Swaps at the interface of a nanobody and a DUF5069 protein

The starting design is a nanobody that rests on its target, a DUF5069 domain-containing protein, mainly through its CDR1 and CDR3 loops. Every structure and binding effect described here is computed, and none is measured.

Starting nanobody: EVQLLESGGGEVQPGGSLRLSCAASGFIFRRFAMSWYRQAPGKQREWVSTISTDGSTSYAESVKGRFTISRDNAKNTLYLQMSSLRAEDTAVYYCAALFYFQSPSNPKDPDFYDYWGQGTLVTVKP

Target: MDTYIPLISSGTAGPLGVLHLPRFWLKASLEARGRLDSRYPGCGKGFDQMTLNDLGLDRAATLAFIRDSRPTYPQFEAWVKRQPGVKLDAASIEKHNAAVRGYIHDDETRRGVLKNNGLPDDDTAVKDAIRLNDLDSWQEFHEAVLK

Structure prediction before any mutation:
Amino acid sequence: MDTYIPLISSGTAGPLGVLHLPRFWLKASLEARGRLDSRYPGCGKGFDQMTLNDLGLDRAATLAFIRDSRPTYPQFEAWVKRQPGVKLDAASIEKHNAAVRGYIHDDETRRGVLKNNGLPDDDTAVKDAIRLNDLDSWQEFHEAVLK
Amino acid sequence: EVQLLESGGGEVQPGGSLRLSCAASGFIFRRFAMSWYRQAPGKQREWVSTISTDGSTSYAESVKGRFTISRDNAKNTLYLQMSSLRAEDTAVYYCAALFYFQSPSNPKDPDFYDYWGQGTLVTVKP
């Protein structure tokens, strides 16, 4: 059975405007079907748990819904809107999105990603988690599929 | 299926040495920061050491100069060389894997780790 590298960026939002939520849906959906590439853990801590916490979503219920109902992305957003206590006001979403945009990887993580991409760690190096995580996923995709 | 299998624990005299190993399977080892944690009876699990994917290492202050973490990506194995062992080093030692691209992440917080081994007991005797 084919596996997939999760190529949706944490910097991407769907219609609901919540950064990372599409990537969360993709990773959890792939994991539930045994189709997530072994290069990646399933729904992890990081931005996955941060997004659940920031929206006030229960982790177990969210993962069970994705596993059992196999929703399209719009169906997943509709389910999110129906959850008791979900935080979808404009201020909550912008606070979450600002935290995702503003996250800076530590030096060890940055150096690892840059080395894997053949890029120097100089004064112009990318430092934010969104772009570094994207570079990692694109490099692994190139290695797995295009090379 | 993911597995982390620790070995090399046992009983040792004070001042002695042991080498722990952790055999990994079911995930791409090179893409994970690897750590040792330990838990003494009645105490909370304590961070011991981390080796990042780039080979960078860090150590708890209580083990600096006595413990050396290393990894062999070709063999999917993590190691901990322990020397100058003391009674307070007695604990179950756990291998743990952290996907290093997680954001946020904290190698010193066990709640961030994706995978854990079952542990190997180290006992330092008089």
């Amino acid at each position: 059975m084919d596996t997939y590298i999760p190529l949706i960026s944490s910097g991407t939002a769907g219609p609901l405007g919540v950064l990372h939520l599409p990537r969360f849906w993709l990773k959890a959906s792939l994991e539930a079907r045994g189709r997530l590439d072994s290069r990646y853990p399933g729904c992890g801590k990081g931005f996955d748990q941060m997004t659940l916490n920031d929206l006030g979503l229960d982790r177990a219920a969210t993962l069970a819904f994705i596993r059992d109902s196999r929703p399209t992305y719009p169906q997943f957003e509709a389910w999110v809107k129906r959850q008791p206590g979900v935080k979808l006001d404009a201020a909550s979403i912008e606070k979450h999105n600002a935290a995702v945009r503003g996250y800076i990887h530590d030096d060890e993580t940055r150096r690892g990603v840059l080395k894997n991409n053949g890029l120097p760690d100089d004064d112009t190096a990318v430092k934010d988690a969104i772009r570094l995580n994207d570079l990692d996923s694109w490099q692994e995709f190139h290695e797995a599929v295009l090379k | 299926e993911v597995q982390l299998l620790e070995s090399g624990g046992g009983e040792v005299q004070p001042g002695g040495s042991l080498r722990l190993s952790c055999a990994a399977s079911g995930f791409i080892f090179r893409r994970f920061a690897m750590s040792w944690y330990r838990q003494a009876p009645g105490k909370q699990r304590e961070w011991v050491s981390t080796i990042s994917t780039d080979g960078s290492t860090s150590y708890a202050e209580s083990v600096k100069g006595r413990f050396t973490i290393s990894r062999d990506n070709a063999k999917n194995t993590l190691y901990l060389q322990m020397s100058s062992l003391r009674a307070e080093d007695t604990a179950v030692y756990y291998c743990a894997a952290l996907f290093y691209f997680q954001s946020p992440s904290n190698p010193k917080d066990p709640d961030f780790y994706d995978y854990w081994g079952q542990g190997t007991l180290v006992t330092v005797k008089p």

Numbering runs sequentially along each chain, without an antibody scheme. In CDR1, R31 forms salt bridges with target D136 and E140. Binder F32, F99 and D114 gather around target P41, while F101 lies against the target's helices and P104 against target G46, F47, M50 and Y103.

1. Problem: What follows from S to D at both positions 52 and 105? Solution: Computed binding falls sharply. S52 in CDR2 touches target E108, and the backbone of S105 in CDR3 hydrogen-bonds to target Y103. The variant cannot be placed reliably, so repulsion between D52 and target E108 is only a possibility.

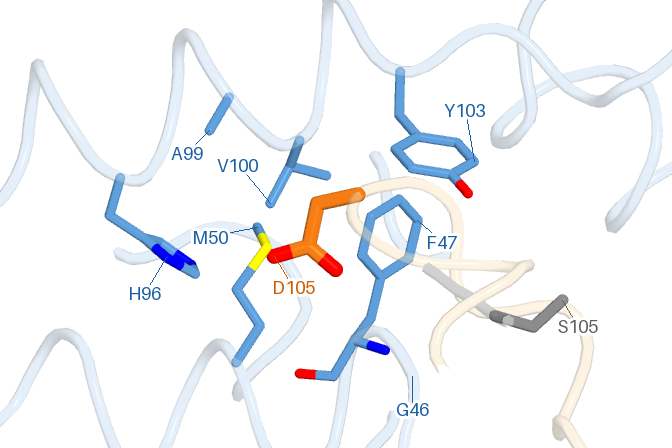
S to D at position 105, overlaid on the earlier pose near target F47 and Y103, with the old side chain gray, the new orange and target residues blue. These views use one predicted model apiece and draw its polar contacts as dashes; only those that persist from model to model count as bonds in the text.

2. Problem: What about Y to N at position 100 and S to G at position 103, both in CDR3? Solution: Computed binding goes far up, making this the best design so far. N100 gives up tyrosine's contacts with target G112 and N116 and settles against target T109. G103 makes only faint contact, and the backbone hydrogen bond to target F47 passes from binder position 103 to Q102. Binder F101 also reaches target T109, and D54 target E108. Glycine may let the loop reseat, though neither swap is tested alone.

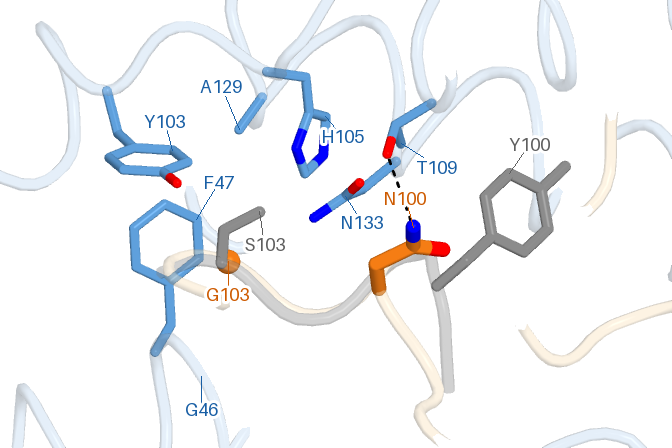
S to G at position 103 and Y to N at position 100, near target F47 and T109.

3. Problem: How do F to Y at position 99 and S to F at position 105 fare? Solution: Computed binding goes down. Y99 stays against target Y40 and P41 and adds a hydrogen bond to target D136, while F105 meets target D106. These added contacts do not explain the loss.

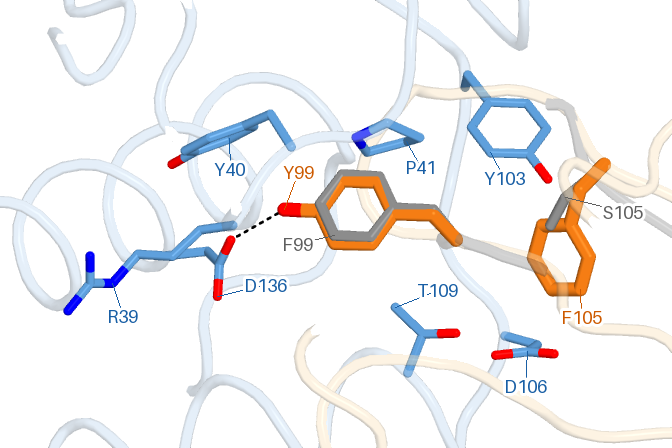
F to Y at position 99 and S to F at position 105, near target P41, D106 and D136.

4. Problem: At the end of CDR3, what comes of D to M at position 114 and Y to R at position 115? Solution: Computed binding drops steeply. Both original residues lean on target P41, and no dependable pose emerges without them. Arginine may be a poor substitute for an aromatic ring against proline.

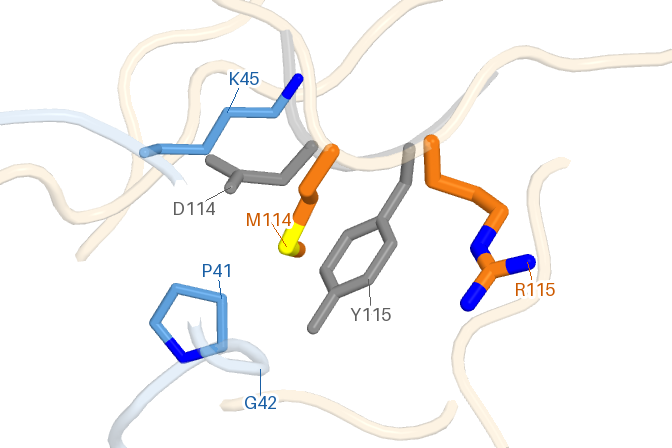
D to M at position 114 and Y to R at position 115, overlaid on the earlier pose near target P41 and K45.

5. Problem: And F to G at position 99 with D to E at position 114? Solution: Computed binding goes far down. The pose is uncertain, but glycine removes the ring covering target Y40 and P41, probably a greater disturbance than lengthening the acid beside that proline.

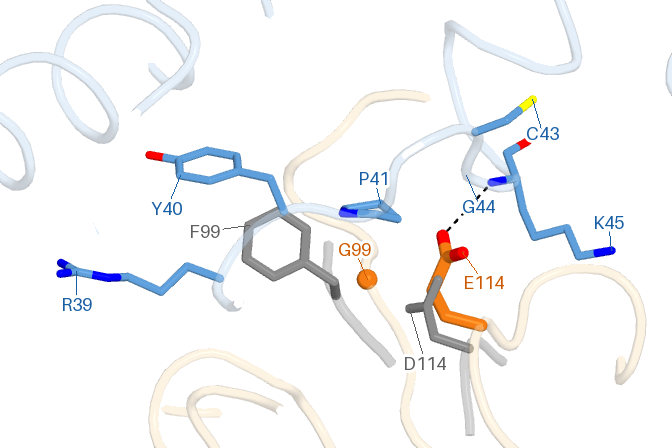
F to G at position 99 and D to E at position 114, near target Y40 and P41.

6. Problem: What do R to H at position 31 and N to V at position 100 do? Solution: They lower computed binding greatly. Histidine, shorter and mostly neutral, still touches target E140 but loses arginine's salt bridges. V100 stays against target T109 without the hydrogen bond, and binder F32 leaves target P41.

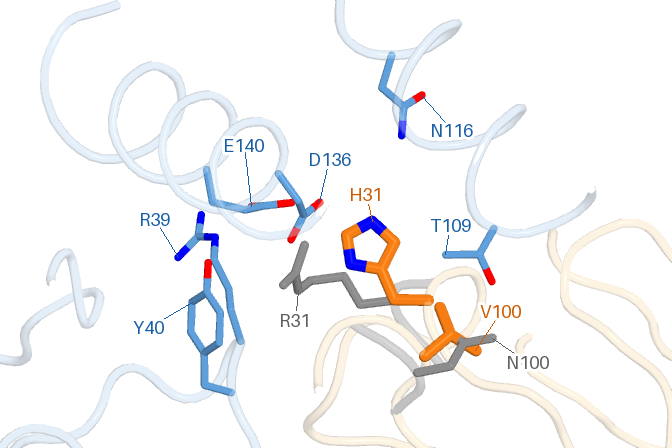
R to H at position 31 and N to V at position 100, near target T109, D136 and E140.

7. Problem: Where do N to Q at position 100 and P to Y at position 104 lead? Solution: Computed binding declines. Q100 preserves the contacts with target T109, but Y104 loses proline's hold on target F47 and M50. The compact proline ring seems to fit this hydrophobic patch better.

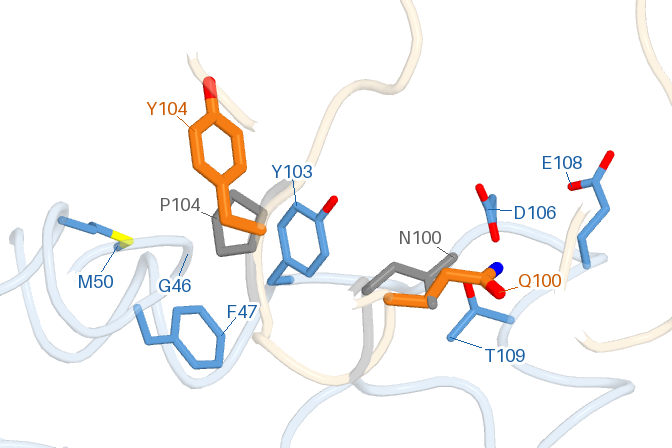
P to Y at position 104 and N to Q at position 100, near target F47, M50 and T109.

8. Problem: What happens with I to T at position 28 in CDR1 and S to D at position 56 in CDR2? Solution: Computed binding rises, and both swaps are carried forward. Where I28 simply rests on target R39, the polar T28 adds hydrogen bonds to target S38 and the R39 backbone. D56 turns a marginal contact into a salt bridge with target R111, despite the like charge of target E108 nearby. Either swap could supply the gain.

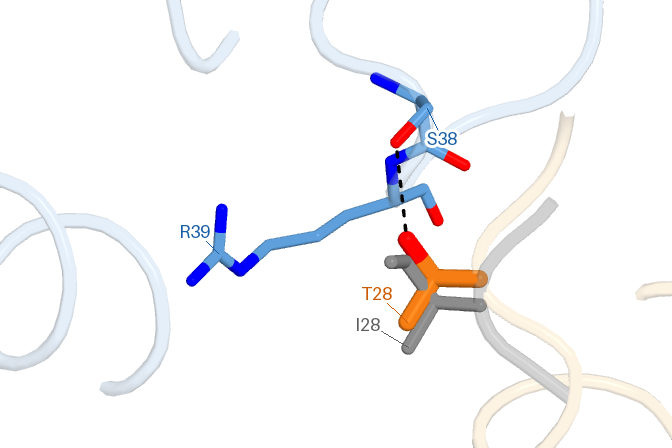
I to T at position 28, beside target S38 and R39.

9. Problem: How about T to V at position 28 and P to D at position 104? Solution: There is a large fall in computed binding. With no trustworthy pose, the reasons are inferred: valine lacks the hydroxyl that threonine offers target S38, and aspartate would bring charge to the hydrophobic target F47 and M50.

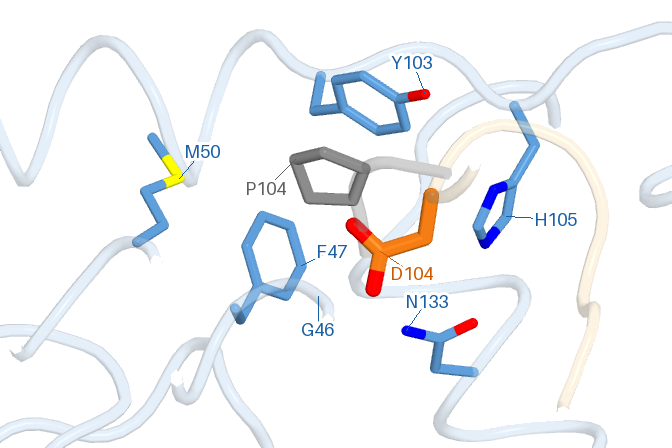
P to D at position 104, overlaid on the earlier pose near target F47 and M50.

10. Problem: What is the effect of F to Y at position 101 and Q to S at position 102? Solution: Computed binding holds about level, and neither swap is kept. Y101 meets target T109, V113 and D136 just as phenylalanine does. S102 loses touch with target K45 but retains the backbone bond to target F47.

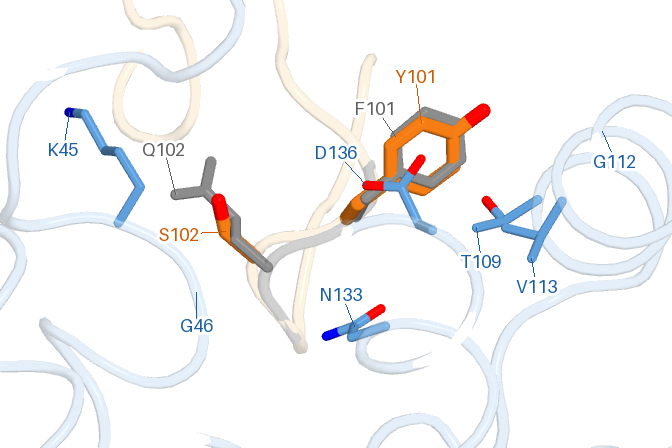
F to Y at position 101 and Q to S at position 102, near target K45 and V113.

11. Problem: Within CDR1, what do F to L at position 27 and R to Y at position 31 bring? Solution: Computed binding plunges. F27 only grazes target S38, so losing R31's charge opposite target D136 and E140 is the likelier cause, though no reliable pose confirms it.

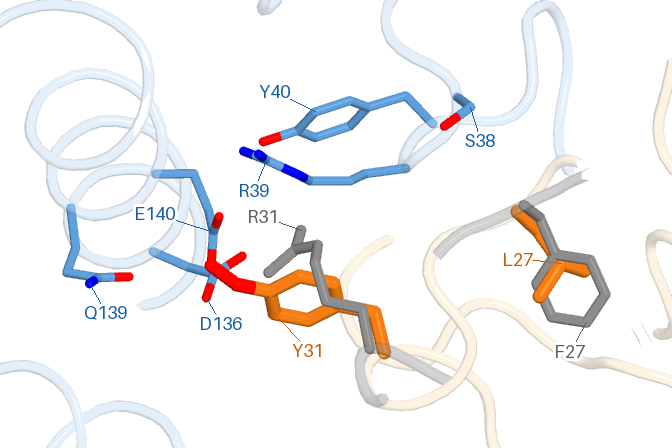
R to Y at position 31 and F to L at position 27, near target S38, D136 and E140.

12. Problem: What if the swaps are R to L at position 31 and F to Y at position 32? Solution: Computed binding again goes far down. Leucine touches target R39 and E140 but cannot form salt bridges. Y32 only brushes target P41, and binder T28 loses its hydrogen bonds to target S38.

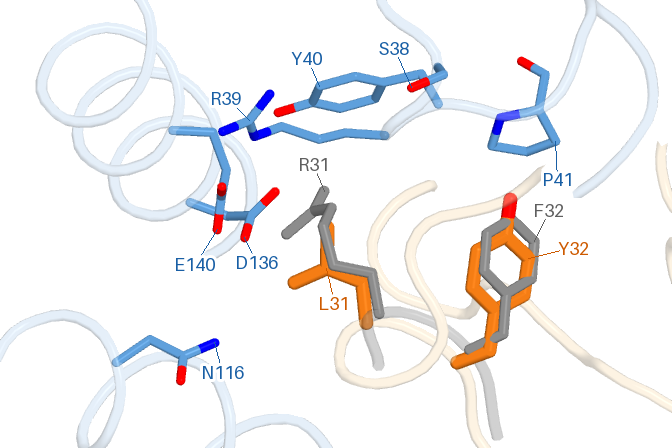
R to L at position 31 and F to Y at position 32, near target R39, P41 and E140.

13. Problem: How does the design respond to N to P at position 100 and Q to T at position 102? Solution: Computed binding goes up, and this becomes the best design so far. P100 has less contact with target T109 than asparagine does. T102 shifts from target K45 to G46, still bonds to the target F47 backbone, and adds hydrogen bonds from its own backbone to target H105 and N133. Proline may stiffen the loop in a suitable shape, but this round cannot separate the swaps.

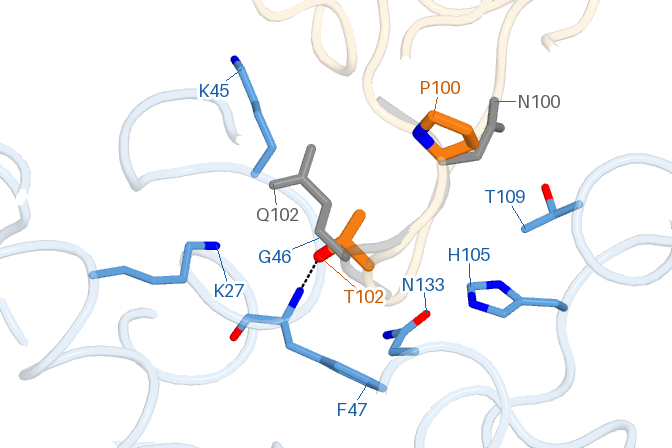
Q to T at position 102 and N to P at position 100, near target F47, H105 and N133.

14. Problem: What results from D to K at position 54 and G to A at position 103? Solution: Computed binding decreases. Reversing the CDR2 charge removes a salt bridge with target K115, and binder D56 loses its bridge to target R111. A103 bonds to the target F47 backbone, as serine does in the starting design, while T102 loses its bonds to target F47 and H105. Even a methyl group may disturb this turn.

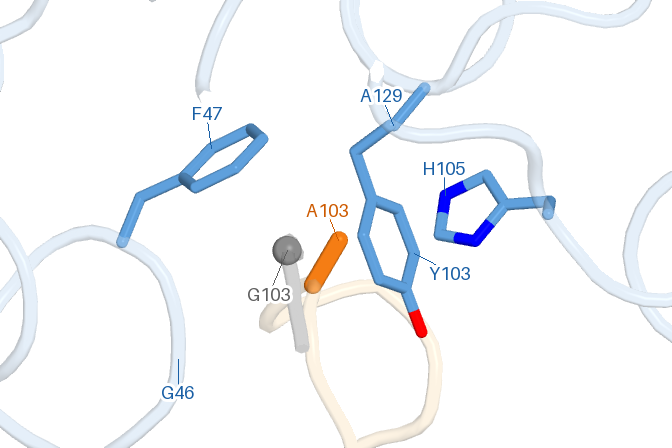
G to A at position 103, near target F47, Y103 and H105.

15. Problem: What about R to S at position 31 with F to Y at position 32? Solution: Computed binding is lower. Both new residues hydrogen-bond to target R39, which apparently does not repay the lost salt bridges to target D136 and E140. Binder positions 32 and 115 also come away from target P41.

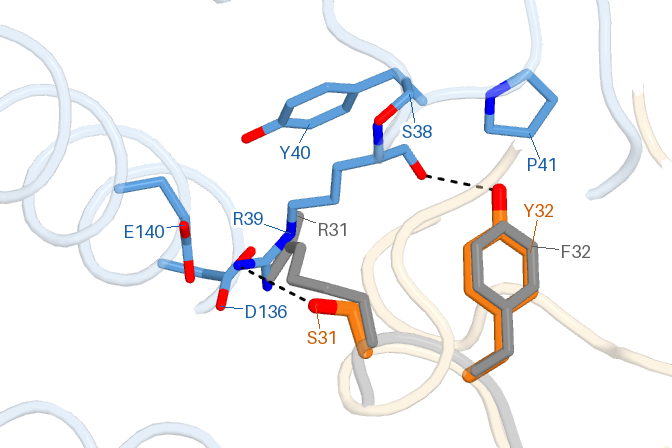
R to S at position 31 and F to Y at position 32, near target R39, D136 and E140.

16. Problem: How do D to E at position 114 and Y to W at position 115 compare? Solution: Computed binding is essentially unchanged, so the best design so far stands. Both residues still lie against target P41, and E114 also reaches target K45. Preserving an acid and an aromatic ring may be why the extra size is tolerated.

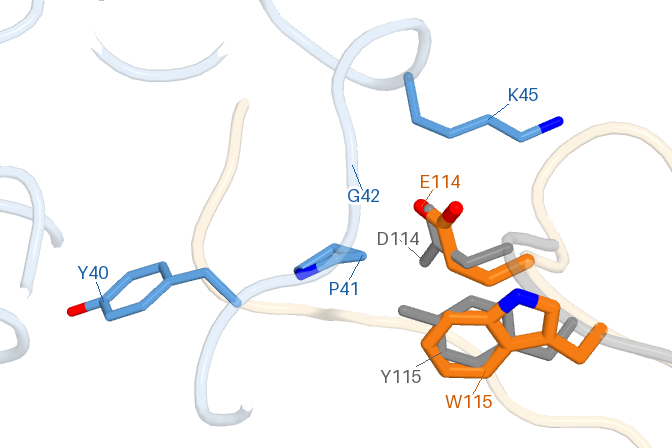
D to E at position 114 and Y to W at position 115, near target P41 and K45.

17. Problem: What comes of T to I at position 102 and D to Q at position 114? Solution: Computed binding goes down. I102 has a backbone bond to target F47 but lacks threonine's bonds to target H105 and N133. The neutral Q114 touches target P41 and K45, while binder Y115 slips off that proline. Either swap may contribute.

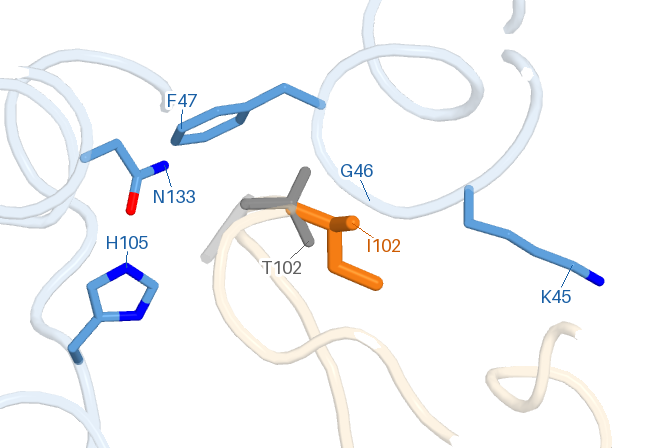
T to I at position 102, near target F47, H105 and N133.

The best design overall comes from round 13, with computed binding far above the start. It carries T28, D56, P100, T102 and G103.

Final nanobody: EVQLLESGGGEVQPGGSLRLSCAASGFTFRRFAMSWYRQAPGKQREWVSTISTDGDTSYAESVKGRFTISRDNAKNTLYLQMSSLRAEDTAVYYCAALFPFTGPSNPKDPDFYDYWGQGTLVTVKP

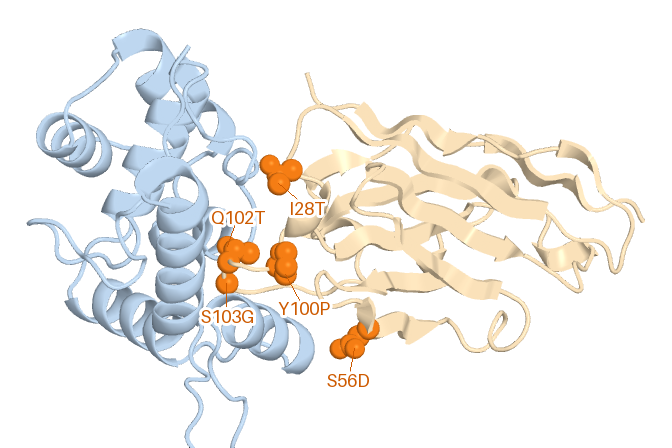
The final complex, with the target pale blue, the binder pale orange and side chains that differ from the start as orange spheres.

What, then, does this target want from a binder? Since the swaps come in pairs, each positional preference is an inference. In CDR1, the predictions favor arginine at 31, facing target D136 and E140, and a small hydrogen-bonding threonine at 28 beside target S38. In CDR2, they favor acids at 54 and 56, opposite target K115 and R111.

Around target P41, they favor aromatic rings at binder positions 32, 99 and 115, with an acid at 114. Along the CDR3 turn, they favor proline at 100, phenylalanine or tyrosine at 101, threonine at 102, glycine at 103 and proline at 104 against target F47 and M50.

Predicted binding is lower in variants that replace R31, strip the ring from 99, reverse the charge at 54, put bulk or charge at 104, or place acids at 52 and 105 together, so these are the changes to avoid.